# A minibinder against 2-amino-4-hydroxy-6-hydroxymethyldihydropteridine pyrophosphokinase

The binder covered a patch of helices and loops where leucines and aromatic rings lay among charged side chains and exposed backbone. This surface belongs to 2-amino-4-hydroxy-6-hydroxymethyldihydropteridine pyrophosphokinase, a folate-pathway enzyme, here from Pseudomonadota.

Target sequence: MPQILLSLGSNIEPERNLRLAVRALREQFGQLSLSPVYRTPAVGFDGPSFLNLVAACQSGQSAAAIGKRLKALEDELGRSRGGAKFSSRSIDIDLLTYGDLCAGQGGPNIPRDEILRYAFVLKPLADLVGGQRHPCLKKTYAELWQAFGVTQEPSPVSFDWTGL

Starting binder: MSEEEKLALKEEEFRKFIRRFPGVYEKYMSMESLERLVRLIFGADGDEEIARRLIEFVRREREAYLRRKR

The predicted pose of the binder on its target:
């Protein structure tokens, strides 16, 4: 079964909404490995800080089926519609990778460009699976993070997963 | 393979890379960070002169990209 990597983020009641998202993901995908949770200032708009993490699990579903399921879950958990890409959101759940799939242009957007675009994706990814290689680049996520460099790094925060 | 041929291949590889992963050009990534990523991803043959020339190419391509983005 392919390993999948998921990005989770929220800036509306993020402790509550991330706990709800992780519970729902465990119900749907089973065992879930979680990175540390990171706080990031809102970028590109006025708004509360985000909490972000990366999760790993295995799934026999296709990347397309997983994408539809994650979108349905976002809708169920109250994702705000019509906002800017970095606007306030109750929950955002994205499929980052699907096994070793390196899709070209014209295929699914997997692996996601966000891995190389945002520290709030790459940092938790490197913490969770730093020894694994990016499917297209053949460099480990730890190597990519070390080279990445940012003026404002995500800050780790303690997060309560008890009761899940 | 000559140095010019090696550089041309690296430039073509970088163009394919950036079309797929344009996020590395964003203004919040410093040029120093981009240079480190370019050396990590494309500098595996250890030829420092090729790496330096590729980085100059990348710098110019990124500047053009950022000028088009308003």
């Amino acid at each position: 079964m392919p390993q999948i990597l998921l990005s989770l983020g929220s800036n509306i009641e993020p402790e509550r909404n991330l706990r709800l998202a992780v519970r729902a993901l465990r119900e749907q995908f089973g065992q879930l490995s979680l990175s540390p949770v990171y706080r990031t200032p809102a970028v590109g708009f006025d708004g509360p800080s985000f909490l972000n993490l990366v999760a790993a699990c295995q799934s026999g579903q296709s990347a397309a089926a997983i994408g539809k399921r994650l979108k349905a879950l976002e809708d169920e958990l109250g994702r705000s519609r019509g906002g800017a890409k970095f606007s306030s959101r109750s929950i955002d759940i994205d499929l980052l990778t699907y096994g070793d799939l390196c899709a070209g242009q014209g295929g699914p957007n997997i692996p996601r460009d966000e891995i190389l675009r945002y520290a709030f994706v790459l940092k938790p990814l490197a913490d969770l699976v730093g020894g694994q290689r990016h499917p297209c680049l053949k460099k480990t996520y730890a190597e990519l993070w070390q080279a990445f460099g940012v003026t404002q790094e995500p800050s780790p925060v303690s997060f309560d997963w008890t009761g899940l | 393979m000559s140095e010019e041929e090696k550089l041309a291949l690296k430039e073509e590889e970088f163009r394919k890379f950036i079309r797929r992963f344009p996020g590395v050009y964003e203004k919040y990534m410093s040029m120093e960070s981009l240079e480190r990523l370019v050396r990590l991803i494309f500098g595996a043959d250890g030829d420092e002169e090729i790496a330096r020339r590729l980085i100059e190419f990348v710098r110019r391509e990124r500047e053009a990209y950022l000028r088009r983005k308003r």

The structures and the shifts in binding were all computed, and none was measured. The 70-residue binder met the target mainly through its first two helices and the loop between them. Below, residues numbered above 100 are the target's and the rest are the binder's. Each design was made from the incumbent, the best so far.

1. Arg19Tyr + Phe21Leu + Leu37Tyr altered a backbone hydrogen-bond partner of Gln105, a loop ring lying against Leu116, His134 and Cys136, and a second-helix leucine touching Ala147. The design ranked far lower than the start. It could not be placed reliably on the target, so the contacts offered no explanation.

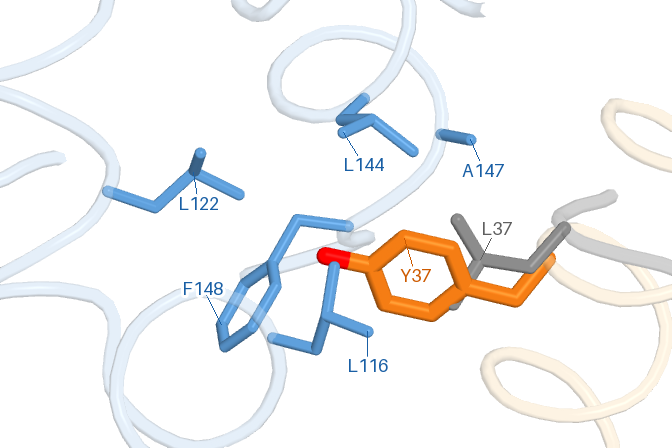
Leu37Tyr near target Leu144, Ala147 and Phe148, with the old side chain gray, the new one orange and target residues blue. Dashes in these pictures mark polar contacts in a single prediction; only those that persist from model to model count as bonds in the text.

2. Phe21Glu + Arg36Phe replaced the same ring and an arginine that rested on Ala147 and hydrogen-bonded to its backbone. Predicted affinity was far lower, with no dependable binding mode. Burying a carboxylate beside Leu116 would probably be costly, and phenylalanine cannot supply arginine's side-chain hydrogen bonds.

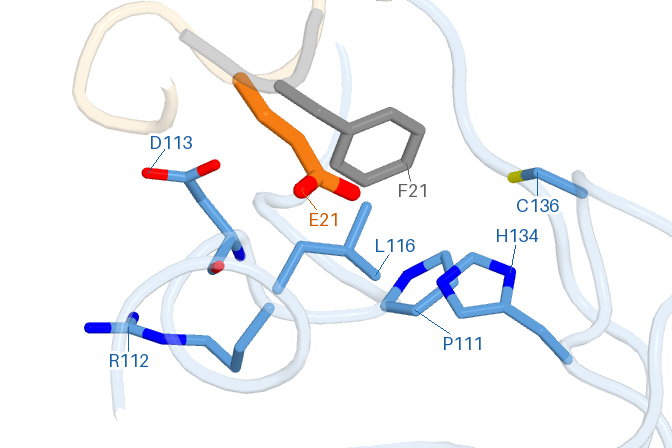
Phe21Glu, overlaid on the earlier pose, with target Leu116, His134 and Cys136.

3. Ser33Ile + Leu37Asn changed the second helix, where serine lay against Phe148 and bonded to the backbone of Phe148 and Gly149, and leucine met Ala147. The modelled interface deteriorated sharply, leaving the binder's position uncertain. Isoleucine may have crowded a tight spot, or asparagine may have weakened the helix.

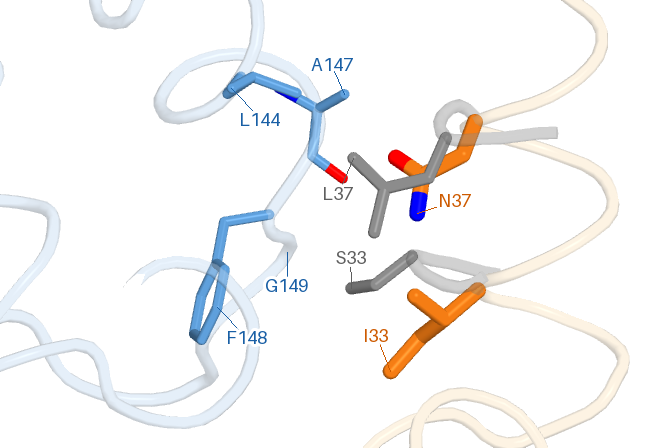
Ser33Ile + Leu37Asn beside target Leu144, Ala147, Phe148 and Gly149.

4. Ile41Leu + Ile50Val exchanged a residue touching Leu137 and a third-helix residue with no lasting target contact. This design ranked higher and became the incumbent. Leu41 still met Leu137, while Leu37 lost Ala147. Leucine may have suited the helix better, but the contacts did not explain the gain, and neither change was tried alone.

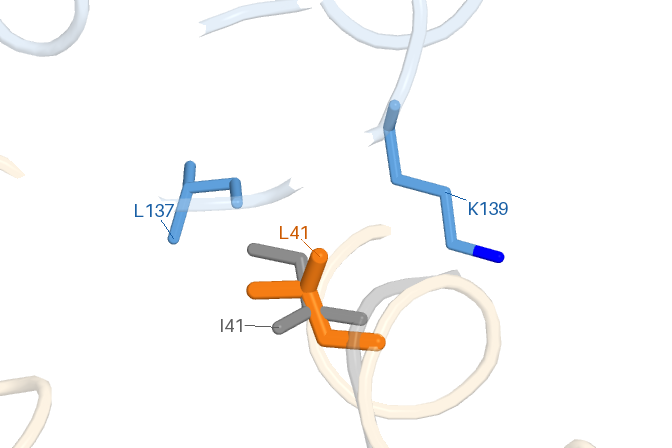
Ile41Leu with target Leu137 and Lys139.

5. Val24Met + Tyr28Thr + Leu40Lys replaced loop residues touching Leu116 and Tyr118, respectively, and a leucine nestled against Lys139, Glu143 and Leu144. The changes were predicted to impair binding severely. No convincing complex emerged; one possible cause was the new positive charge beside Lys139 and the nonpolar Leu144.

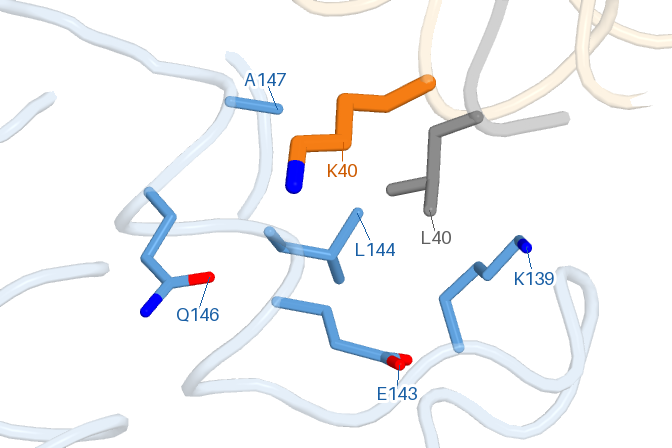
Leu40Lys among target Lys139, Glu143 and Leu144.

6. Glu26Gln + Leu40His revisited that leucine and neutralized the glutamate that lay along Arg117 in a salt bridge. Predicted affinity was again much lower, and the docking was unreliable. Both the missing charge pair and a polar ring in leucine's place could have contributed.

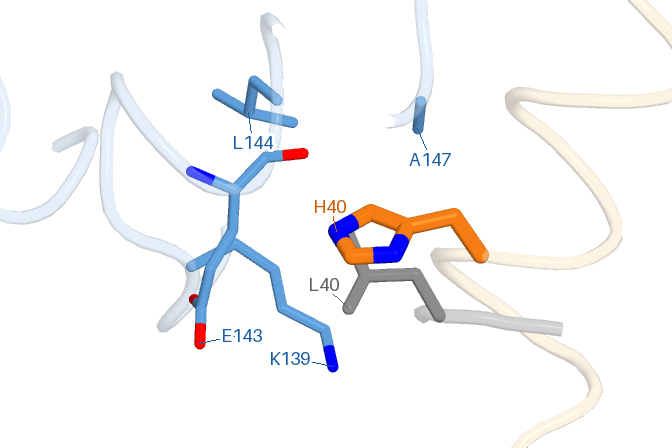
Leu40His with target Lys139, Glu143, Leu144 and Ala147.

7. Gly23Ala + Glu26Lys + Met29Phe altered the loop at its backbone hydrogen bond to Asp113, its salt bridge to Arg117 and its contact with Phe148. The design ranked far lower. Ala23 touched Arg117 instead of bonding to Asp113, Lys26 put a like charge against Arg117, and Tyr28 left Tyr118. Phe29 kept the Phe148 contact, so repulsion and the lost hydrogen bond seemed the likelier causes.

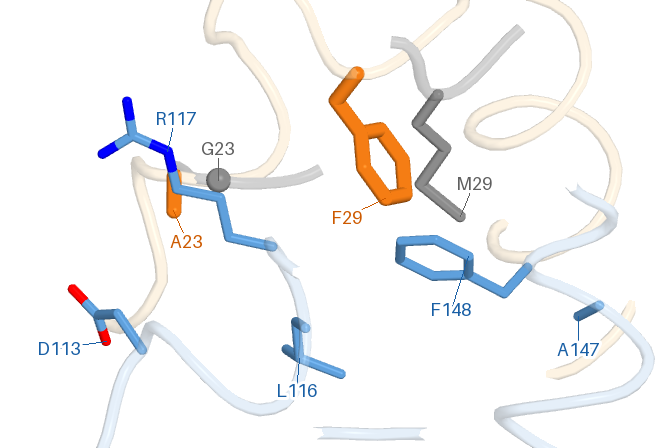
Gly23Ala + Met29Phe near target Asp113, Arg117 and Phe148.

8. Tyr28Phe + Leu41Ala took the hydroxyl from the ring touching Tyr118 and shortened the leucine on Leu137. The modelled interface deteriorated greatly. Phe28 had no persistent partner, and Ala41 only grazed Leu137 and Lys139. New contacts from Phe21 to Pro111 and Phe42 to Leu137 apparently could not make up for the lost packing.

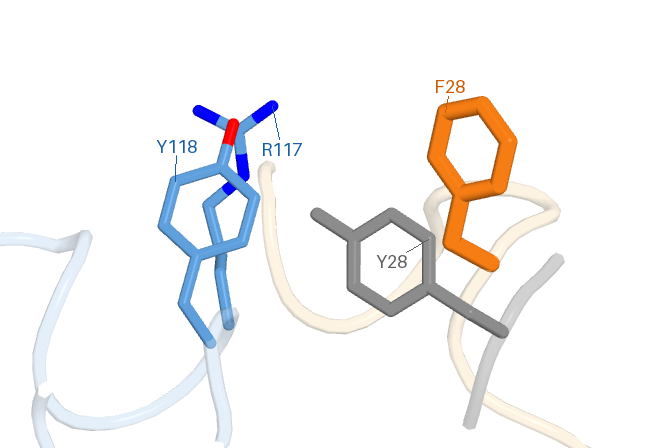
Tyr28Phe beside target Arg117 and Tyr118.

9. Glu26Met + Tyr28Asn replaced the loop's partners for Arg117 and Tyr118. Predicted affinity fell steeply, and the binder found no well-defined position. As in designs 6 and 7, position 26 had lost its negative charge, a plausible common cause, although other changes always came with it.

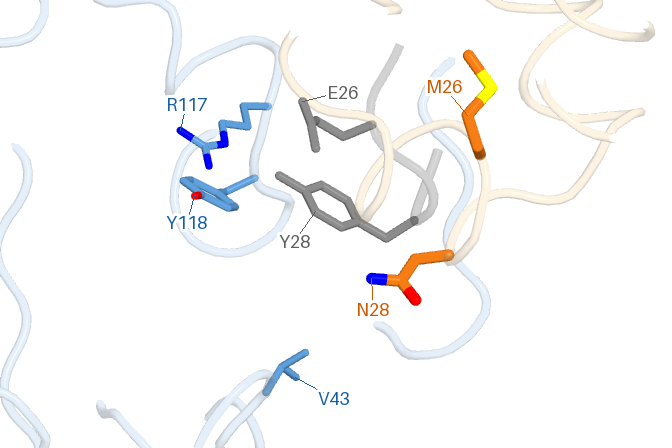
Glu26Met + Tyr28Asn with target Arg117 and Tyr118.

10. Arg20Asn + Phe21Pro changed an arginine that hydrogen-bonded to Asn109 and the backbone of Ala103, Ile110 and Pro111, along with the ring then touching Asp113, Leu116, His134 and Cys136. The design ranked far below the incumbent and gave no trustworthy complex. Asparagine was probably too short to span those backbone groups, while proline removed the aromatic surface and constrained the loop.

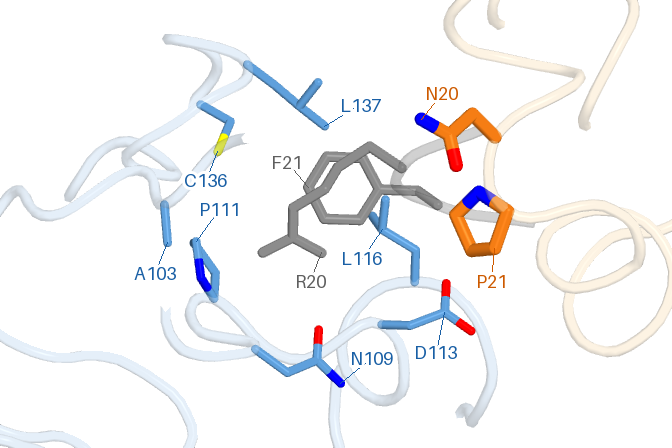
Arg20Asn + Phe21Pro, overlaid on the earlier pose, with target Ala103, Asn109, Pro111, Leu116 and Cys136.

11. Gly23Gln + Ser33Asn enlarged two small residues, the glycine bonded to Asp113 and the serine that touched Phe148 and bonded to its backbone. The pair was predicted to impair binding heavily. With the placement unresolved, crowding at either site, or a loop shape needing glycine, remained only a guess.

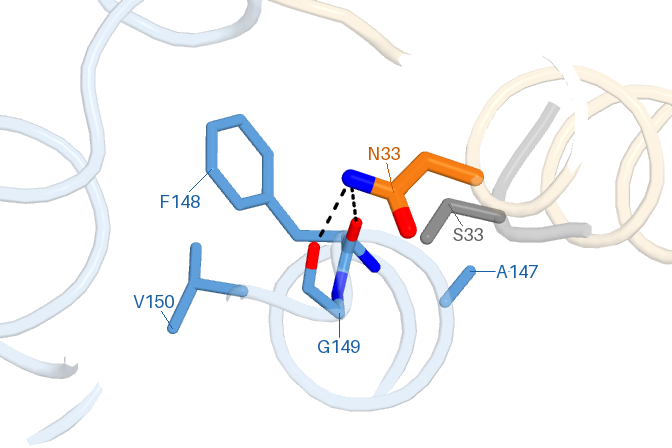
Ser33Asn near target Ala147, Phe148, Gly149 and Val150.

12. Glu26Asp + Tyr28Ser + Ser33Ala trimmed the residues facing Arg117, Tyr118 and Phe148. Predicted affinity was higher, and all three changes were carried forward. Asp26 lay against Arg117, without a salt bridge in this model, Ser28 still met Tyr118, and Ala33 just brushed Phe148. Leu40 traded Glu143 for Ala147, and Met29 lost Phe148. These contacts did not account for the gain, but suggested that neither the ring at 28 nor the hydroxyl at 33 was essential.

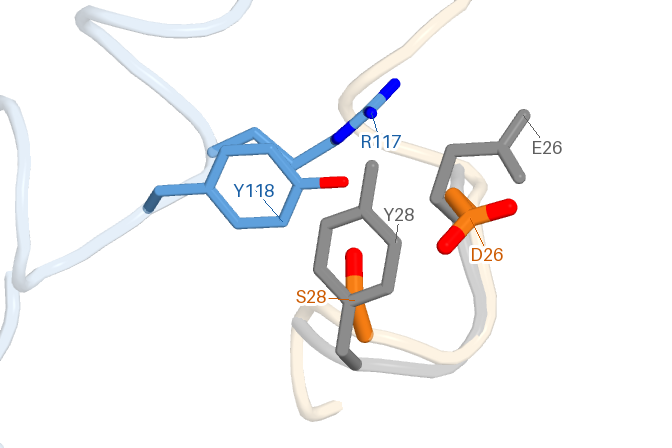
Glu26Asp + Tyr28Ser beside target Arg117 and Tyr118, with the old binder overlaid on the new pose.

13. Pro22Leu + Gly23Lys + Leu41Tyr replaced a proline grazing Asp113, the glycine bonded to that aspartate, and the leucine on Leu137. The modelled interface deteriorated badly, with no reliable arrangement of the chains. Removing proline and glycine may have reshaped the loop, and tyrosine may have been too bulky at 41.

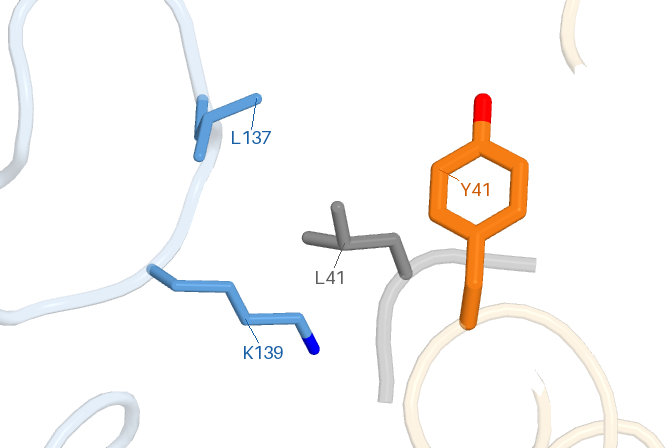
Leu41Tyr, overlaid on the earlier pose, with target Leu137 and Lys139.

14. Tyr25Gln + Met29Phe changed a tyrosine with no consistent target contact and a methionine by then resting on Arg117. The modelled interface improved, making this the incumbent. Phe29 reached both Arg117 and Phe148, while Gln25 remained without a steady partner. Ala33 settled on Phe148 and Leu40 returned from Ala147 to Glu143, though Phe21 lost Asp113 and Val24 lost Leu116. A ring can pack well against both arginine and phenylalanine, which may explain the gain, but Gln25 could have helped indirectly. In design 7, the accompanying changes may have masked any benefit of Phe29.

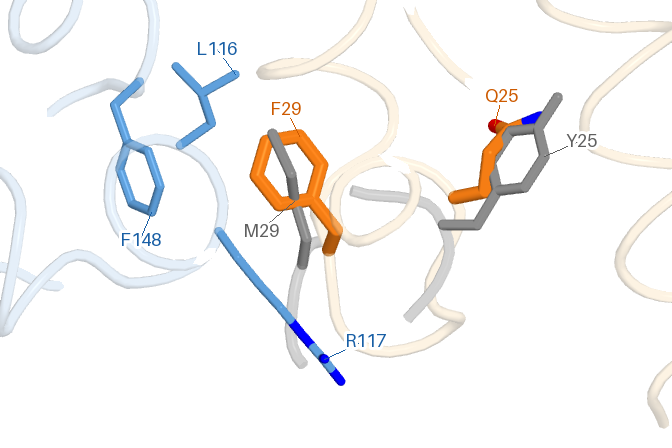
Tyr25Gln + Met29Phe with target Leu116, Arg117 and Phe148.

15. Asp26Glu + Leu40Ala lengthened the acid, now salt-bridged to Arg117, and cut back the leucine against Lys139, Glu143 and Leu144. The design ranked much lower and had no credible docking. Because earlier incumbents had carried glutamate, lost nonpolar bulk at 40 was the stronger suspect.

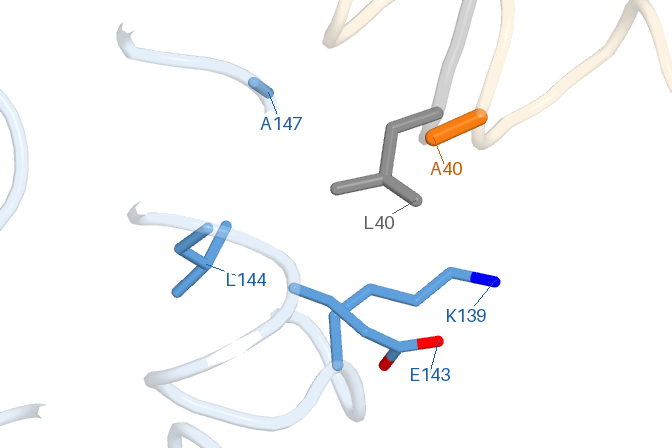
Leu40Ala, overlaid on the earlier pose, with target Lys139, Glu143 and Leu144.

16. Phe21Leu + Phe29Tyr altered the ring on Leu116, His134 and Cys136 and the ring on Arg117 and Phe148. Predicted affinity was far lower, and the binding mode was undetermined. Every design replacing Phe21 had fared this way, suggesting that leucine could not stand in for its flat ring, though the new hydroxyl might also have mattered.

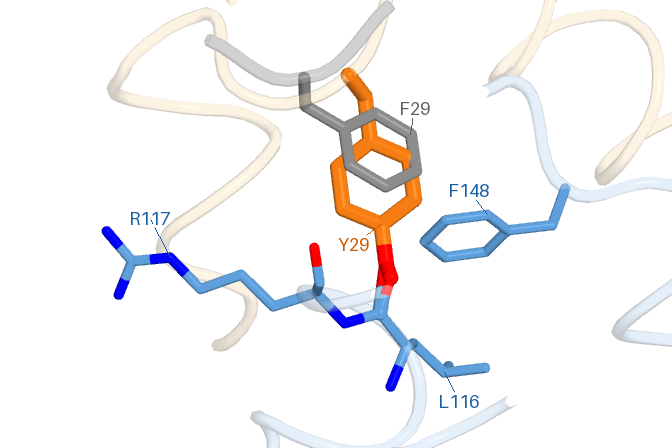
Phe29Tyr near target Leu116, Arg117 and Phe148.

17. Arg20Lys + Phe29Tyr + Arg36Ala combined that same change beside Arg117 and Phe148 with the replacement of two arginines. Arg20 had bonded to the backbone of Ala103, Ile110 and Pro111, and Arg36 to that of Ala147 and Phe148. The combination was predicted to impair binding greatly. Lys20 merely skimmed Ala103, and Ala36 scarcely reached Ala147. Tyr29 touched Leu116, Arg117 and Phe148 and bonded to the backbone of the first two, so the loss more likely came from the arginines' missing hydrogen bonds.

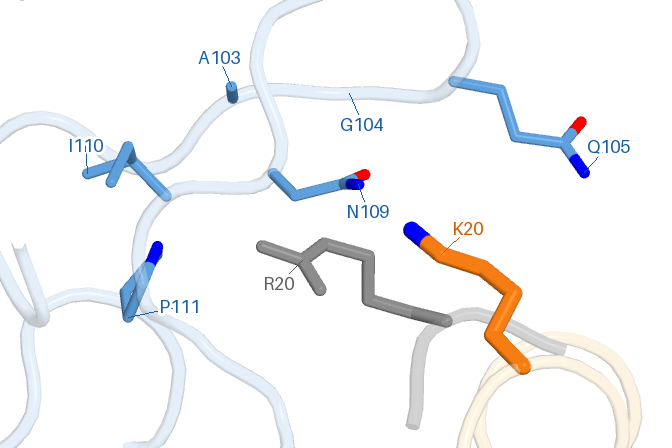
Arg20Lys with target Ala103, Asn109, Ile110 and Pro111.

The best overall was design 14, carrying Tyr25Gln + Glu26Asp + Tyr28Ser + Met29Phe + Ser33Ala + Ile41Leu + Ile50Val. It ranked far higher than the start, and its interface was predicted with confidence.

Final sequence: MSEEEKLALKEEEFRKFIRRFPGVQDKSFSMEALERLVRLLFGADGDEEVARRLIEFVRREREAYLRRKR

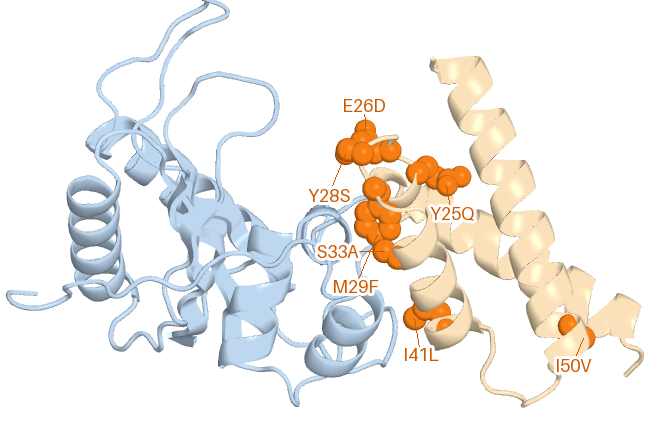
The final complex, with the target pale blue, the binder pale orange and side chains that differ from the start as orange spheres.

The predictions favored a binder combining nonpolar packing with hydrogen bonds to the target's backbone. The packing came from Phe17 on Leu116 and Leu137, Phe21 on Leu116, His134 and Cys136, Phe29 on Arg117 and Phe148, and leucines at 40 and 41 against Leu144 and Leu137, respectively. Arginines at 20 and 36 supplied the reach and the donors for the backbone bonds. The higher-ranked models also had glycine at 23 beside Asp113, an acid at 26 facing Arg117, and a small residue at 33 against Phe148.

The predictions disfavored designs that replaced Phe21 or either arginine, removed the negative charge at 26, enlarged 23 or 33, made 40 polar or small, put alanine or tyrosine at 41, or put tyrosine or asparagine at 37. Since the changes always came in groups, each single-position preference remains an inference.